# A helical minibinder against a Streptomyces winged helix-turn-helix protein

A lone histidine sat midway along the helical site studied here, on a winged helix-turn-helix domain-containing protein from Streptomyces. Around it ran a stripe of hydrophobic side chains bordered by charged ones, and a 65-residue minibinder with two helices lay along that stripe.

Target sequence: MNEKIADDLQRDIETGKYEPGTKLPAVRTIAERFGVAPGTATKALQLLAQRGVVRPDSTRGYFVRAQPERQAQTEPSAEFTAIMQQIETIRAHLTRLDERLQEVEQARRSD

Starting binder: SEREREREREEKERKKMLSMAQEALDKLERAARRGDREEMKKLFKIVPKLQRPFELFAIKMIASQ

This is the structural model for those sequences.
Amino acid sequence: MNEKIADDLQRDIETGKYEPGTKLPAVRTIAERFGVAPGTATKALQLLAQRGVVRPDSTRGYFVRAQPERQAQTEPSAEFTAIMQQIETIRAHLTRLDERLQEVEQARRSD
Amino acid sequence: SEREREREREEKERKKMLSMAQEALDKLERAARRGDREEMKKLFKIVPKLQRPFELFAIKMIASQ
């Protein structure tokens, strides 16, 4: 539950609902929005802080980071690189087949 | 003529198959960029299902020339 809430809040931040450097709603407000106990909302905010998306403020709650301090989740990995290469290989293969088919279709049209 | 209608149906079906496969690849790329591993797993199952019929169609057409 708290992971789903954290994902939704992160999506709101990424889409611009909460601008970098601004304060997120209070824990109570977040709990009411998602229909959960305040403790669950607090765990979601802690998870966002662990992800580097927000920073805790001891007196004011949580703030959207103006600039991500850590980019490990966006860092190119061997897995990500392999996946992107696979996508491009399939895309190139489909393009080559489409080109070959266009040649066959043109030849049949000339009959 | 009947041959022209058949060629038009084949061309339309080819373009549809290619478009569906390309769209699935675009979705997979976007999922990979945002790190959505559940969507990636789903799309990796879908892409071959769209790619294979297009490949089989291509083999049939090329073999028939």

All structures and binding effects here were computed, and however plausible, none was measured. Every mutation was made in the binder. Each mutant was built on and compared with the reference, meaning the best design up to that point.

## The two ends of the site

The complex formed with Arg33Met was predicted to be about as tight as with the reference. Arg33, late in the binder's first helix, had rested on the target's Phe80, whereas methionine only brushed Phe80 and Met84. That contact seemed to matter little, and the mutation was not kept.

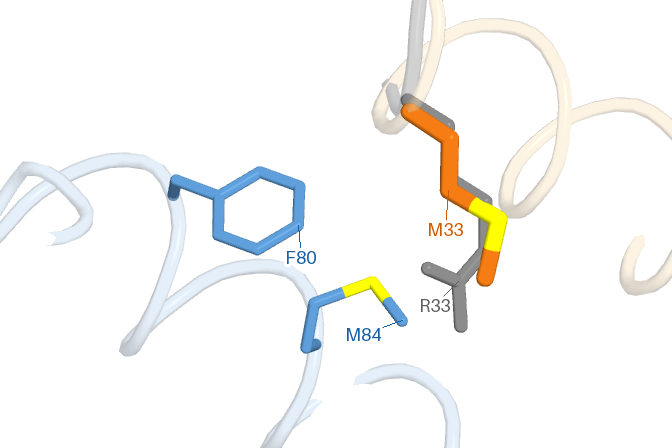
Arg33Met beside the target's Phe80 and Met84, with the old side chain gray, the new one orange and target residues blue. Throughout, dashed lines are the polar contacts of just the one model drawn; the discussion ignores those that don't recur across predictions.

The Arg7Glu and Lys41Ala mutant was computed to bind about as favorably as the reference. Arg7, early in the first helix, had lain against the target's Arg108 and hydrogen bonded to its backbone. Glutamate made no lasting contact, and the binder's Glu10 lost its salt bridge to Arg108. Relief of arginine-arginine repulsion may have offset those losses. Position 41 stayed off the target, and neither mutation was kept.

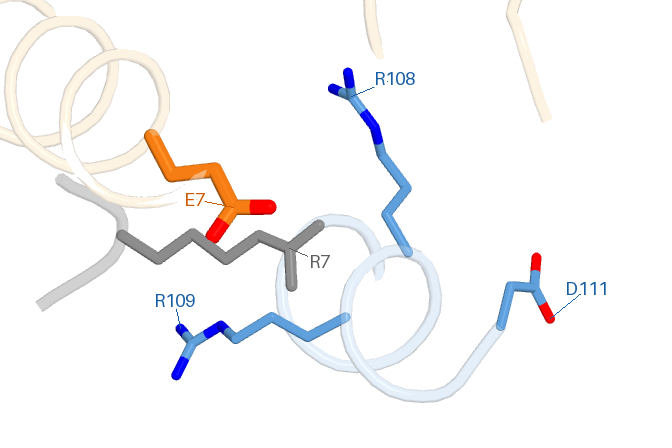
Arg7Glu near the target's Arg108, Arg109 and Asp111.

With Ala32Val and Gly35Asn, the binder was predicted to associate more readily than the reference. Alanine had reached only the target's Phe80, while valine also met Ile83 and Met84. Asn35, in the loop between the binder's helices, just grazed the target's Gln71. Better filling of the hydrophobic patch was the likelier explanation, though it was not isolated. This mutant became the reference.

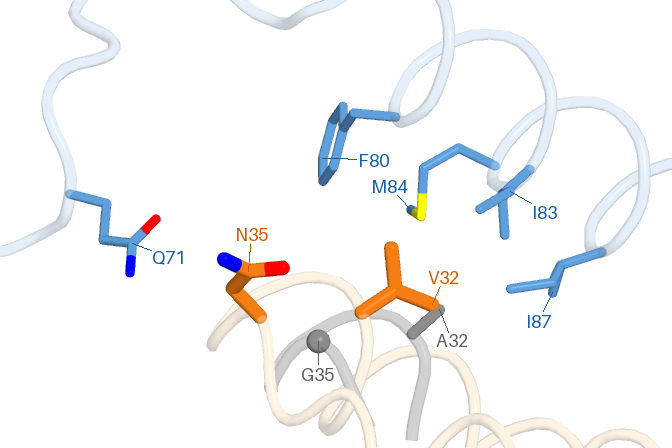
Ala32Val and Gly35Asn with the target's Gln71, Phe80, Ile83 and Met84.

## The central stripe and its charged border

Once Leu18Tyr, Gln51Glu and Ala58Asp were made, the binder was expected to grip far more loosely, and no reliable complex emerged. Leu18 had lain against the target's Asp98, Gln51 had skimmed Ile90, His93 and Leu94, and Ala58 had sat on Leu101. Acids facing a hydrophobic stripe are costly to strip of water, and tyrosine may have been too bulky, but the effects could not be separated. All were dropped.

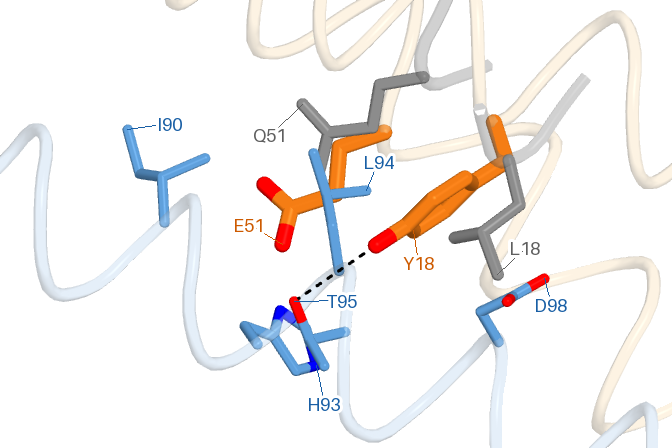
Leu18Tyr and Gln51Glu with the target's Ile90, His93, Leu94 and Asp98.

The complex with Arg7Gly and Arg14Gln was predicted to be far looser than with the reference, and its geometry could not be settled. Arg14 had formed salt bridges with the target's Asp98 and Glu105 while lying across Leu101, a role that shorter, neutral glutamine could hardly fill. Glycine also removed the side chain that met the target's Arg108 and may have weakened the helix. Both were discarded.

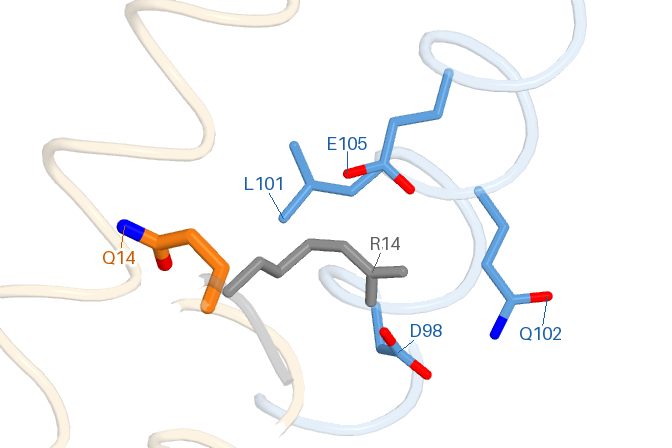
Arg14Gln laid onto the earlier design's pose, near the target's Asp98, Leu101 and Glu105.

The Arg7Tyr and Gln51His mutant was predicted to bind more favorably than the reference. Tyrosine kept the contact with the target's Arg108, offering an aromatic face without a repelling charge, and the binder's Glu11 gained a salt bridge to that arginine. In the second helix, His51 settled onto the target's Ile90 and Leu94, which glutamine had only skimmed. Either ring may have helped, and both were carried forward.

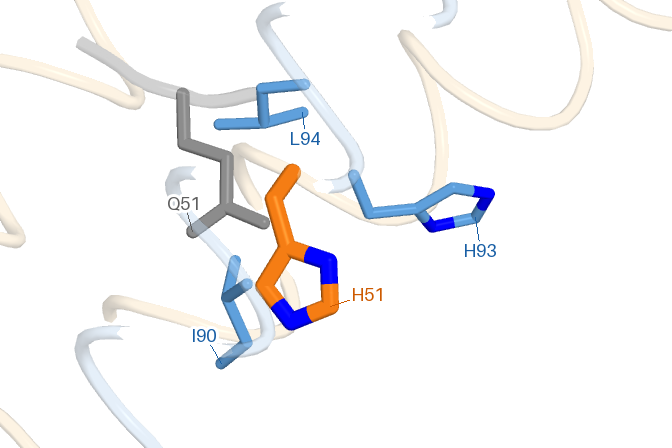
Gln51His with the target's Ile90, His93 and Leu94.

With Leu18Met and Glu55Asp, the binder was expected to associate less readily than the reference. Methionine met the target's Leu94 and Asp98, as leucine had. Aspartate kept the hydrogen bond to the target's His93 but, being a carbon shorter, no longer lay against His93 and Leu97. The binder's His51 also shifted from Ile90 toward His93. Thinner packing was a plausible cause, and the pair was dropped.

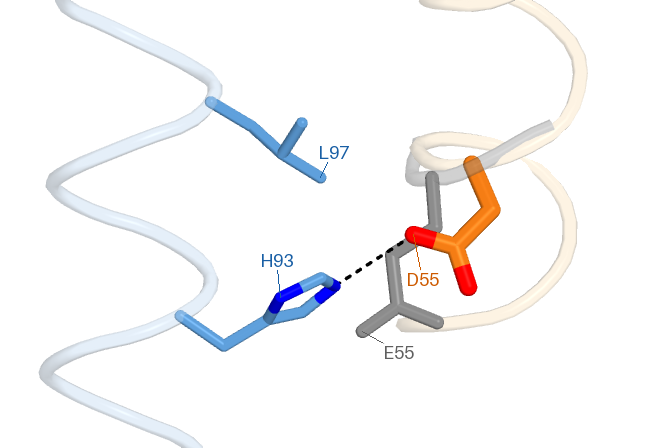
Glu55Asp near the target's His93 and Leu97, with the old binder laid onto the new pose.

After Leu28Phe and Glu29Ser, the modelled grip was far looser than that of the reference. Phenylalanine added the target's Ile83 to the existing Ile87 contact. Serine, however, gave up the salt bridge that Glu29 had made with the target's Arg91 and hardly reached Met84. The binder's Arg37 also lost its bridge to the target's Glu79. Those losses suggested a cause, without clearing phenylalanine, and neither mutation was kept.

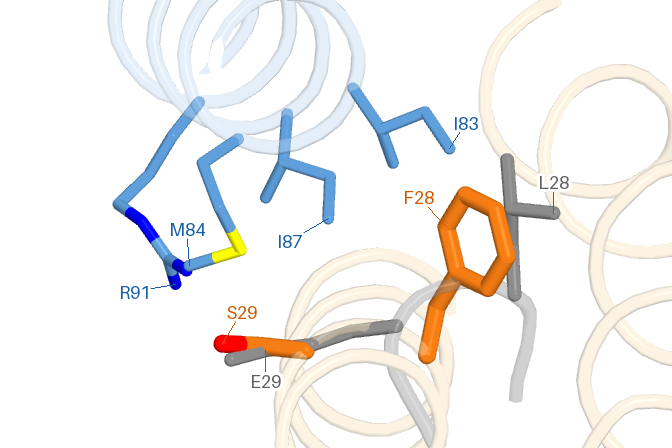
Leu28Phe and Glu29Ser with the target's Ile83, Met84, Ile87 and Arg91.

The complex with Leu18Val alone was predicted to be tighter than with the reference. Valine stayed against the target's Asp98 and let go of Leu94, which the binder's Ala21 now touched instead. The binder's His51 gained a hydrogen bond to the target's His93. A smaller side chain perhaps let the helices seat better, consistent with the poorer showing of the mutants carrying tyrosine or methionine here. This became the reference.

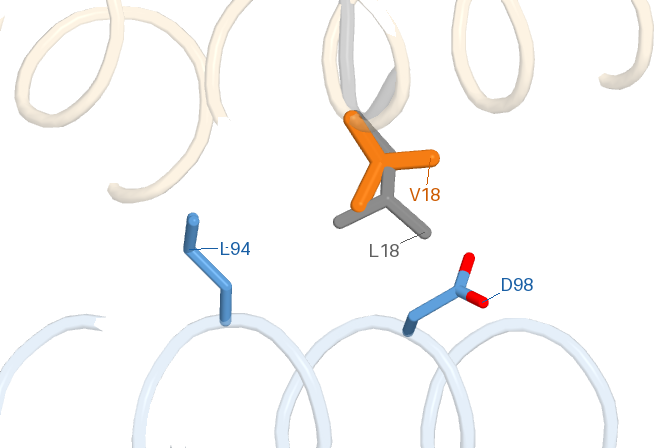
Leu18Val near the target's Leu94 and Asp98, with the old binder laid onto the new pose.

## From the target's Phe80 to its Leu101

The Glu29Met, Arg33Val and Phe44Met mutant was computed to bind far less favorably than the reference and found no dependable position. Methionine at 29 could not replace the salt bridge to the target's Arg91, and Phe44 had been covering Ile83. Arg33 had been marginal. This was another heavy loss involving Glu29, again confounded by other changes, and all were discarded.

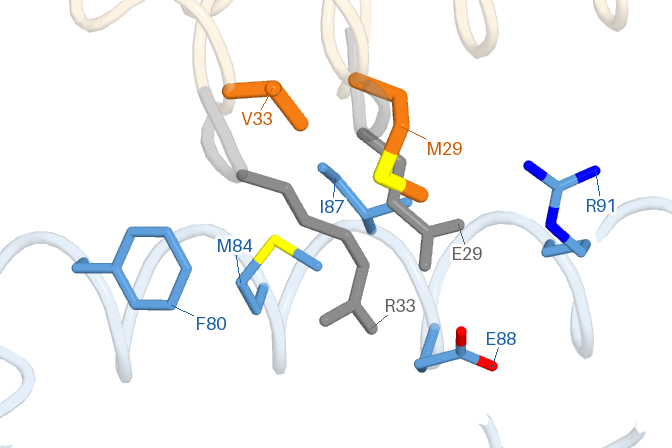
Glu29Met and Arg33Val with the target's Phe80, Met84, Glu88 and Arg91.

With Leu25Tyr, Asp26Glu and Glu55Leu, the binder was predicted to associate far less readily, and its placement was uncertain. Leu25 had nestled among the target's Ile87, Ile90 and Arg91, where tyrosine may not have fitted. Glutamate at 26 kept the charge that paired with Arg91 but changed its reach, and leucine at 55 could not hydrogen bond to the target's His93. None was retained.

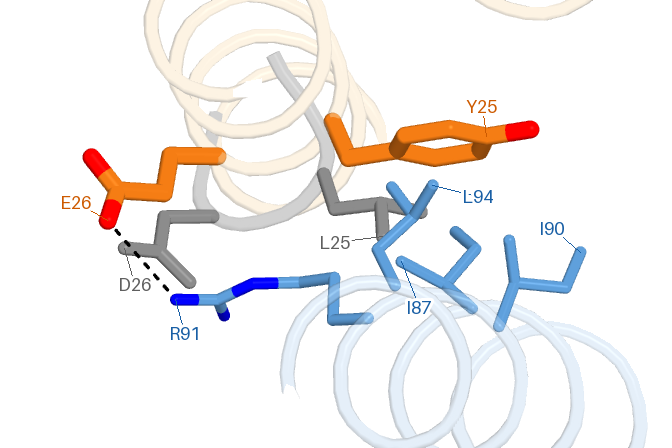
Leu25Tyr and Asp26Glu with the target's Ile87, Ile90, Arg91 and Leu94.

Once Leu25His, Val32Met and Val47Tyr were made, the expected grip was far looser, again without a trustworthy structure. Histidine put a polar ring where leucine had met the target's Ile87 and Ile90. The other mutations enlarged valines facing the Phe80 patch and Ile90. Crowding of the hydrophobic stripe was a reasonable guess, and the reference stood.

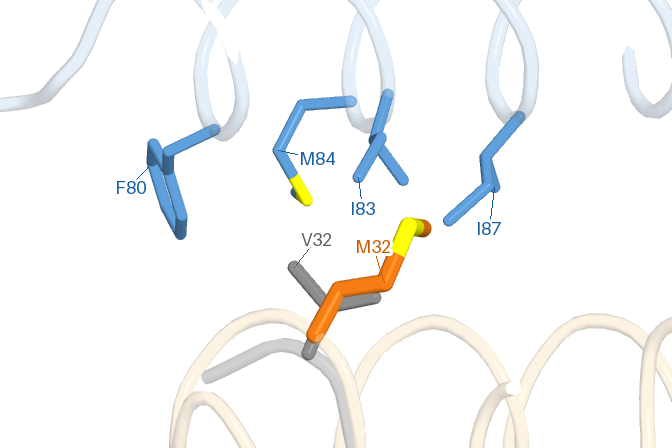
Val32Met laid onto the earlier design's pose, near the target's Phe80, Ile83 and Met84.

The complex with Glu8Ala, Gln22Lys and Met61Val was predicted to be tighter than with the reference. Gln22 had only grazed the target's Leu94, whereas lysine laid its long chain on that residue and hydrogen bonded to Thr95. Val61 kept methionine's contact with the target's Leu101, and position 8 stayed off the target. The binder's Glu55 lost its hydrogen bond to His93. Lys22 offered the clearest explanation, unproven on its own, and all three were carried forward.

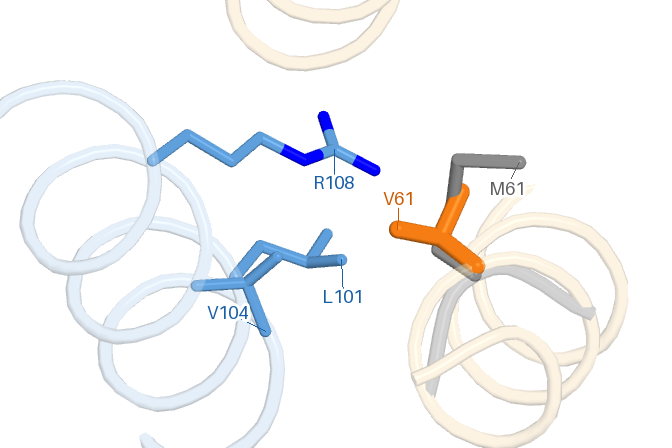
Met61Val near the target's Leu101, Val104 and Arg108, with the old binder laid onto the new pose.

## Arg108 of the target and the interface margins

The Tyr7Glu and Pro48Leu mutant was predicted to bind less favorably than the reference. Glu7 stayed against the target's Arg108 and added a salt bridge, while position 48 made no lasting contact before or after. Farther along, the binder's Lys22, Leu25 and Phe44 lost contacts with the target's Thr95, Ile87 and Ile83, respectively. The pair was dropped.

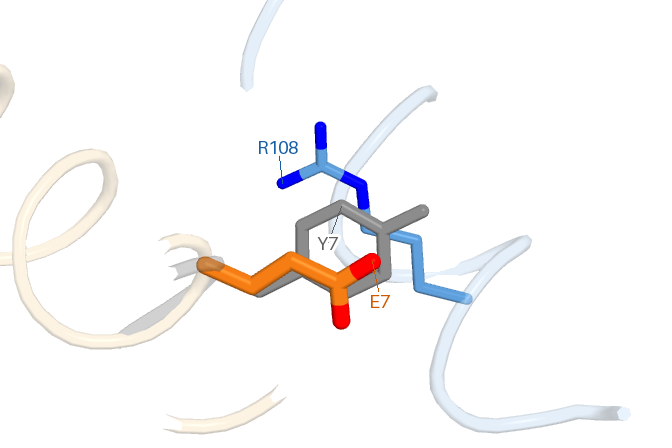
Tyr7Glu, from the mutant also carrying Pro48Leu, beside the target's Arg108.

With Tyr7Glu alone, the binder was expected to associate less readily than the reference. The salt bridge to the target's Arg108 formed again, with no other contact changes noted, which isolated a preference for tyrosine. An exposed ion pair competes with water and may have been worth less than a ring against the arginine. Tyr7 stayed.

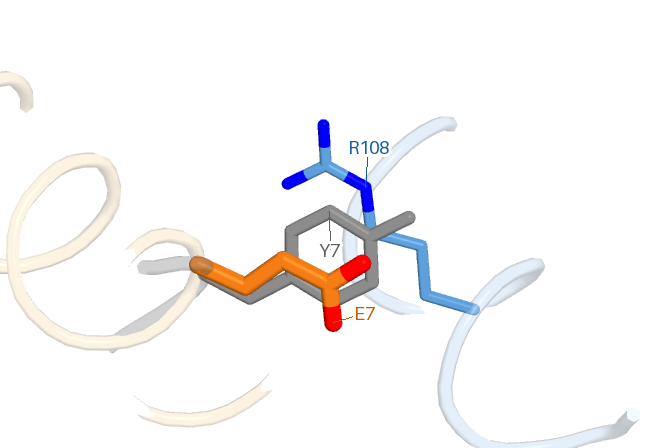
Tyr7Glu on its own beside the target's Arg108.

After Leu28Trp, the modelled grip was about as tight as that of the reference. Tryptophan extended leucine's Ile87 contact to the target's Ile83 and Gln86, but the binder's Phe44 left Ile83, His51 left Leu94 and Lys22 lost its bond to Thr95. Gains and losses appeared to cancel, and leucine was kept. This tolerance of a large ring pointed toward Glu29Ser as the earlier problem alongside Leu28Phe.

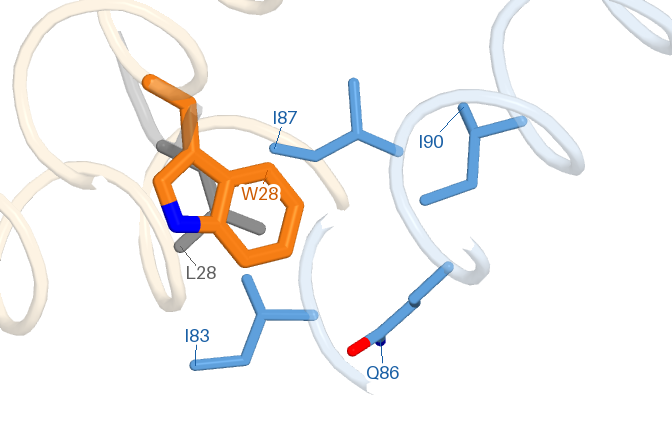
Leu28Trp with the target's Ile83, Gln86, Ile87 and Ile90.

The complex with Tyr7Glu and Glu11Val was predicted to be far looser than with the reference. Glu7 again paired with the target's Arg108. Glu11 had bridged to the target's Arg109 and lain against Glu105 despite their like charges, while valine made only glancing contacts. The binder's Glu10 and Arg14 lost bridges to Arg108 and Asp98, although Lys15 and Lys22 found new ones. The drop exceeded that of Tyr7Glu alone, suggesting that Glu11 supported this charged network. Both were discarded.

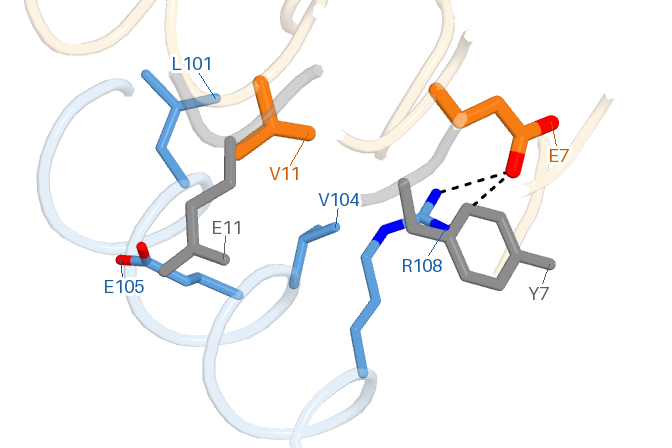
Glu11Val and Tyr7Glu near the target's Leu101, Glu105 and Arg108, with the old binder laid onto the new pose.

The Tyr7Glu, Ala21Leu and Lys45Ser mutant was computed to bind about as favorably as the reference. Glu7 bridged to the target's Arg108, Leu21 touched Leu94 as alanine had, and position 45 stayed clear. The binder's Val18 regained Leu94 while His51 lost it. The added mutations apparently offset the cost of Tyr7Glu, but the contacts did not show how. None was kept.

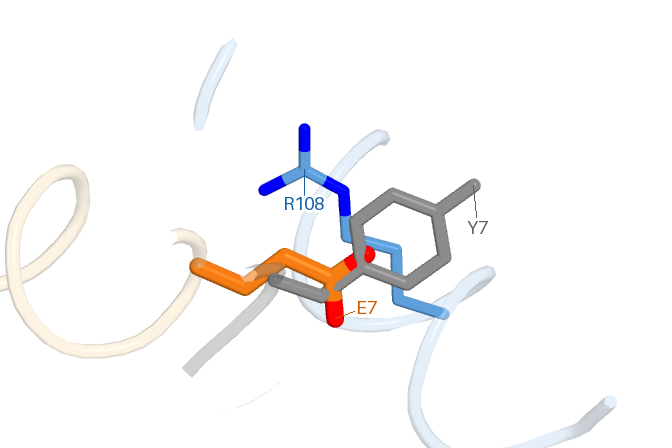
Tyr7Glu, from the mutant also carrying Ala21Leu and Lys45Ser, beside the target's Arg108.

With Leu43Tyr and Lys60Arg, the binder was predicted to associate about as readily as the reference. Both positions lay in the second helix and had no sustained contact with the target before or after, which probably explained the lack of effect. The reference was unchanged.

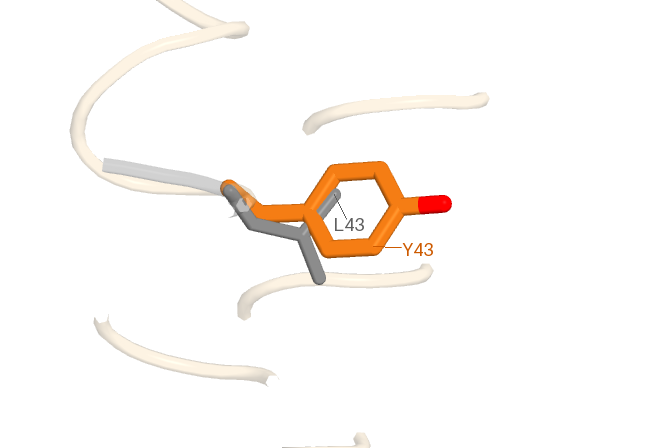
Leu43Tyr with the old binder laid onto the new pose and no target residue close enough to draw.

## The whole interface

The best design carried Arg7Tyr, Glu8Ala, Leu18Val, Gln22Lys, Ala32Val, Gly35Asn, Gln51His and Met61Val. It was predicted to bind far better than the starting binder, with a confidently modelled interface.

Final binder: SEREREYAREEKERKKMVSMAKEALDKLERAVRRNDREEMKKLFKIVPKLHRPFELFAIKVIASQ

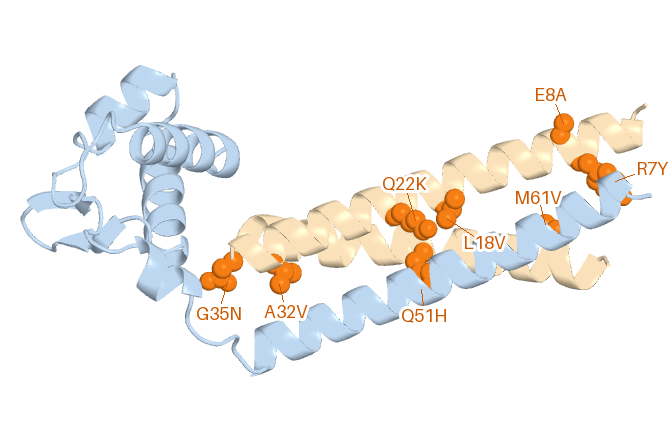
The final complex, with the target pale blue, the binder pale orange and side chains that differ from the start as orange spheres.

The predictions favored close-fitting hydrophobic cover along the target's stripe. The binder's Val32 covered the Phe80 patch, Phe44 met Ile83, Leu25 and Leu28 held Ile87, and Phe54, Phe57, Ala58 and Val61 gathered around Leu101. Near the target's His93 and Leu94, the favored design used a compact valine at 18, a long lysine at 22, histidine at 51 and full-length glutamate at 55, though only the valine was tested alone.

Along the border, the predictions favored complementary charges: the binder's Arg14 against the target's Asp98 and Glu105, Asp26 and Glu29 against Arg91, and Glu10 and Glu11 against Arg108 and Arg109. At binder position 7, tyrosine was preferred to glutamate despite the salt bridge that glutamate offered.

The changes to avoid, judging mostly from combined mutations, were removing the charges at binder positions 11, 14 or 29, replacing Leu25 with a ring, enlarging residue 18, and pointing acids into the hydrophobic stripe. Extra contacts, as with tryptophan at 28, brought no predicted gain when others were lost along the helices.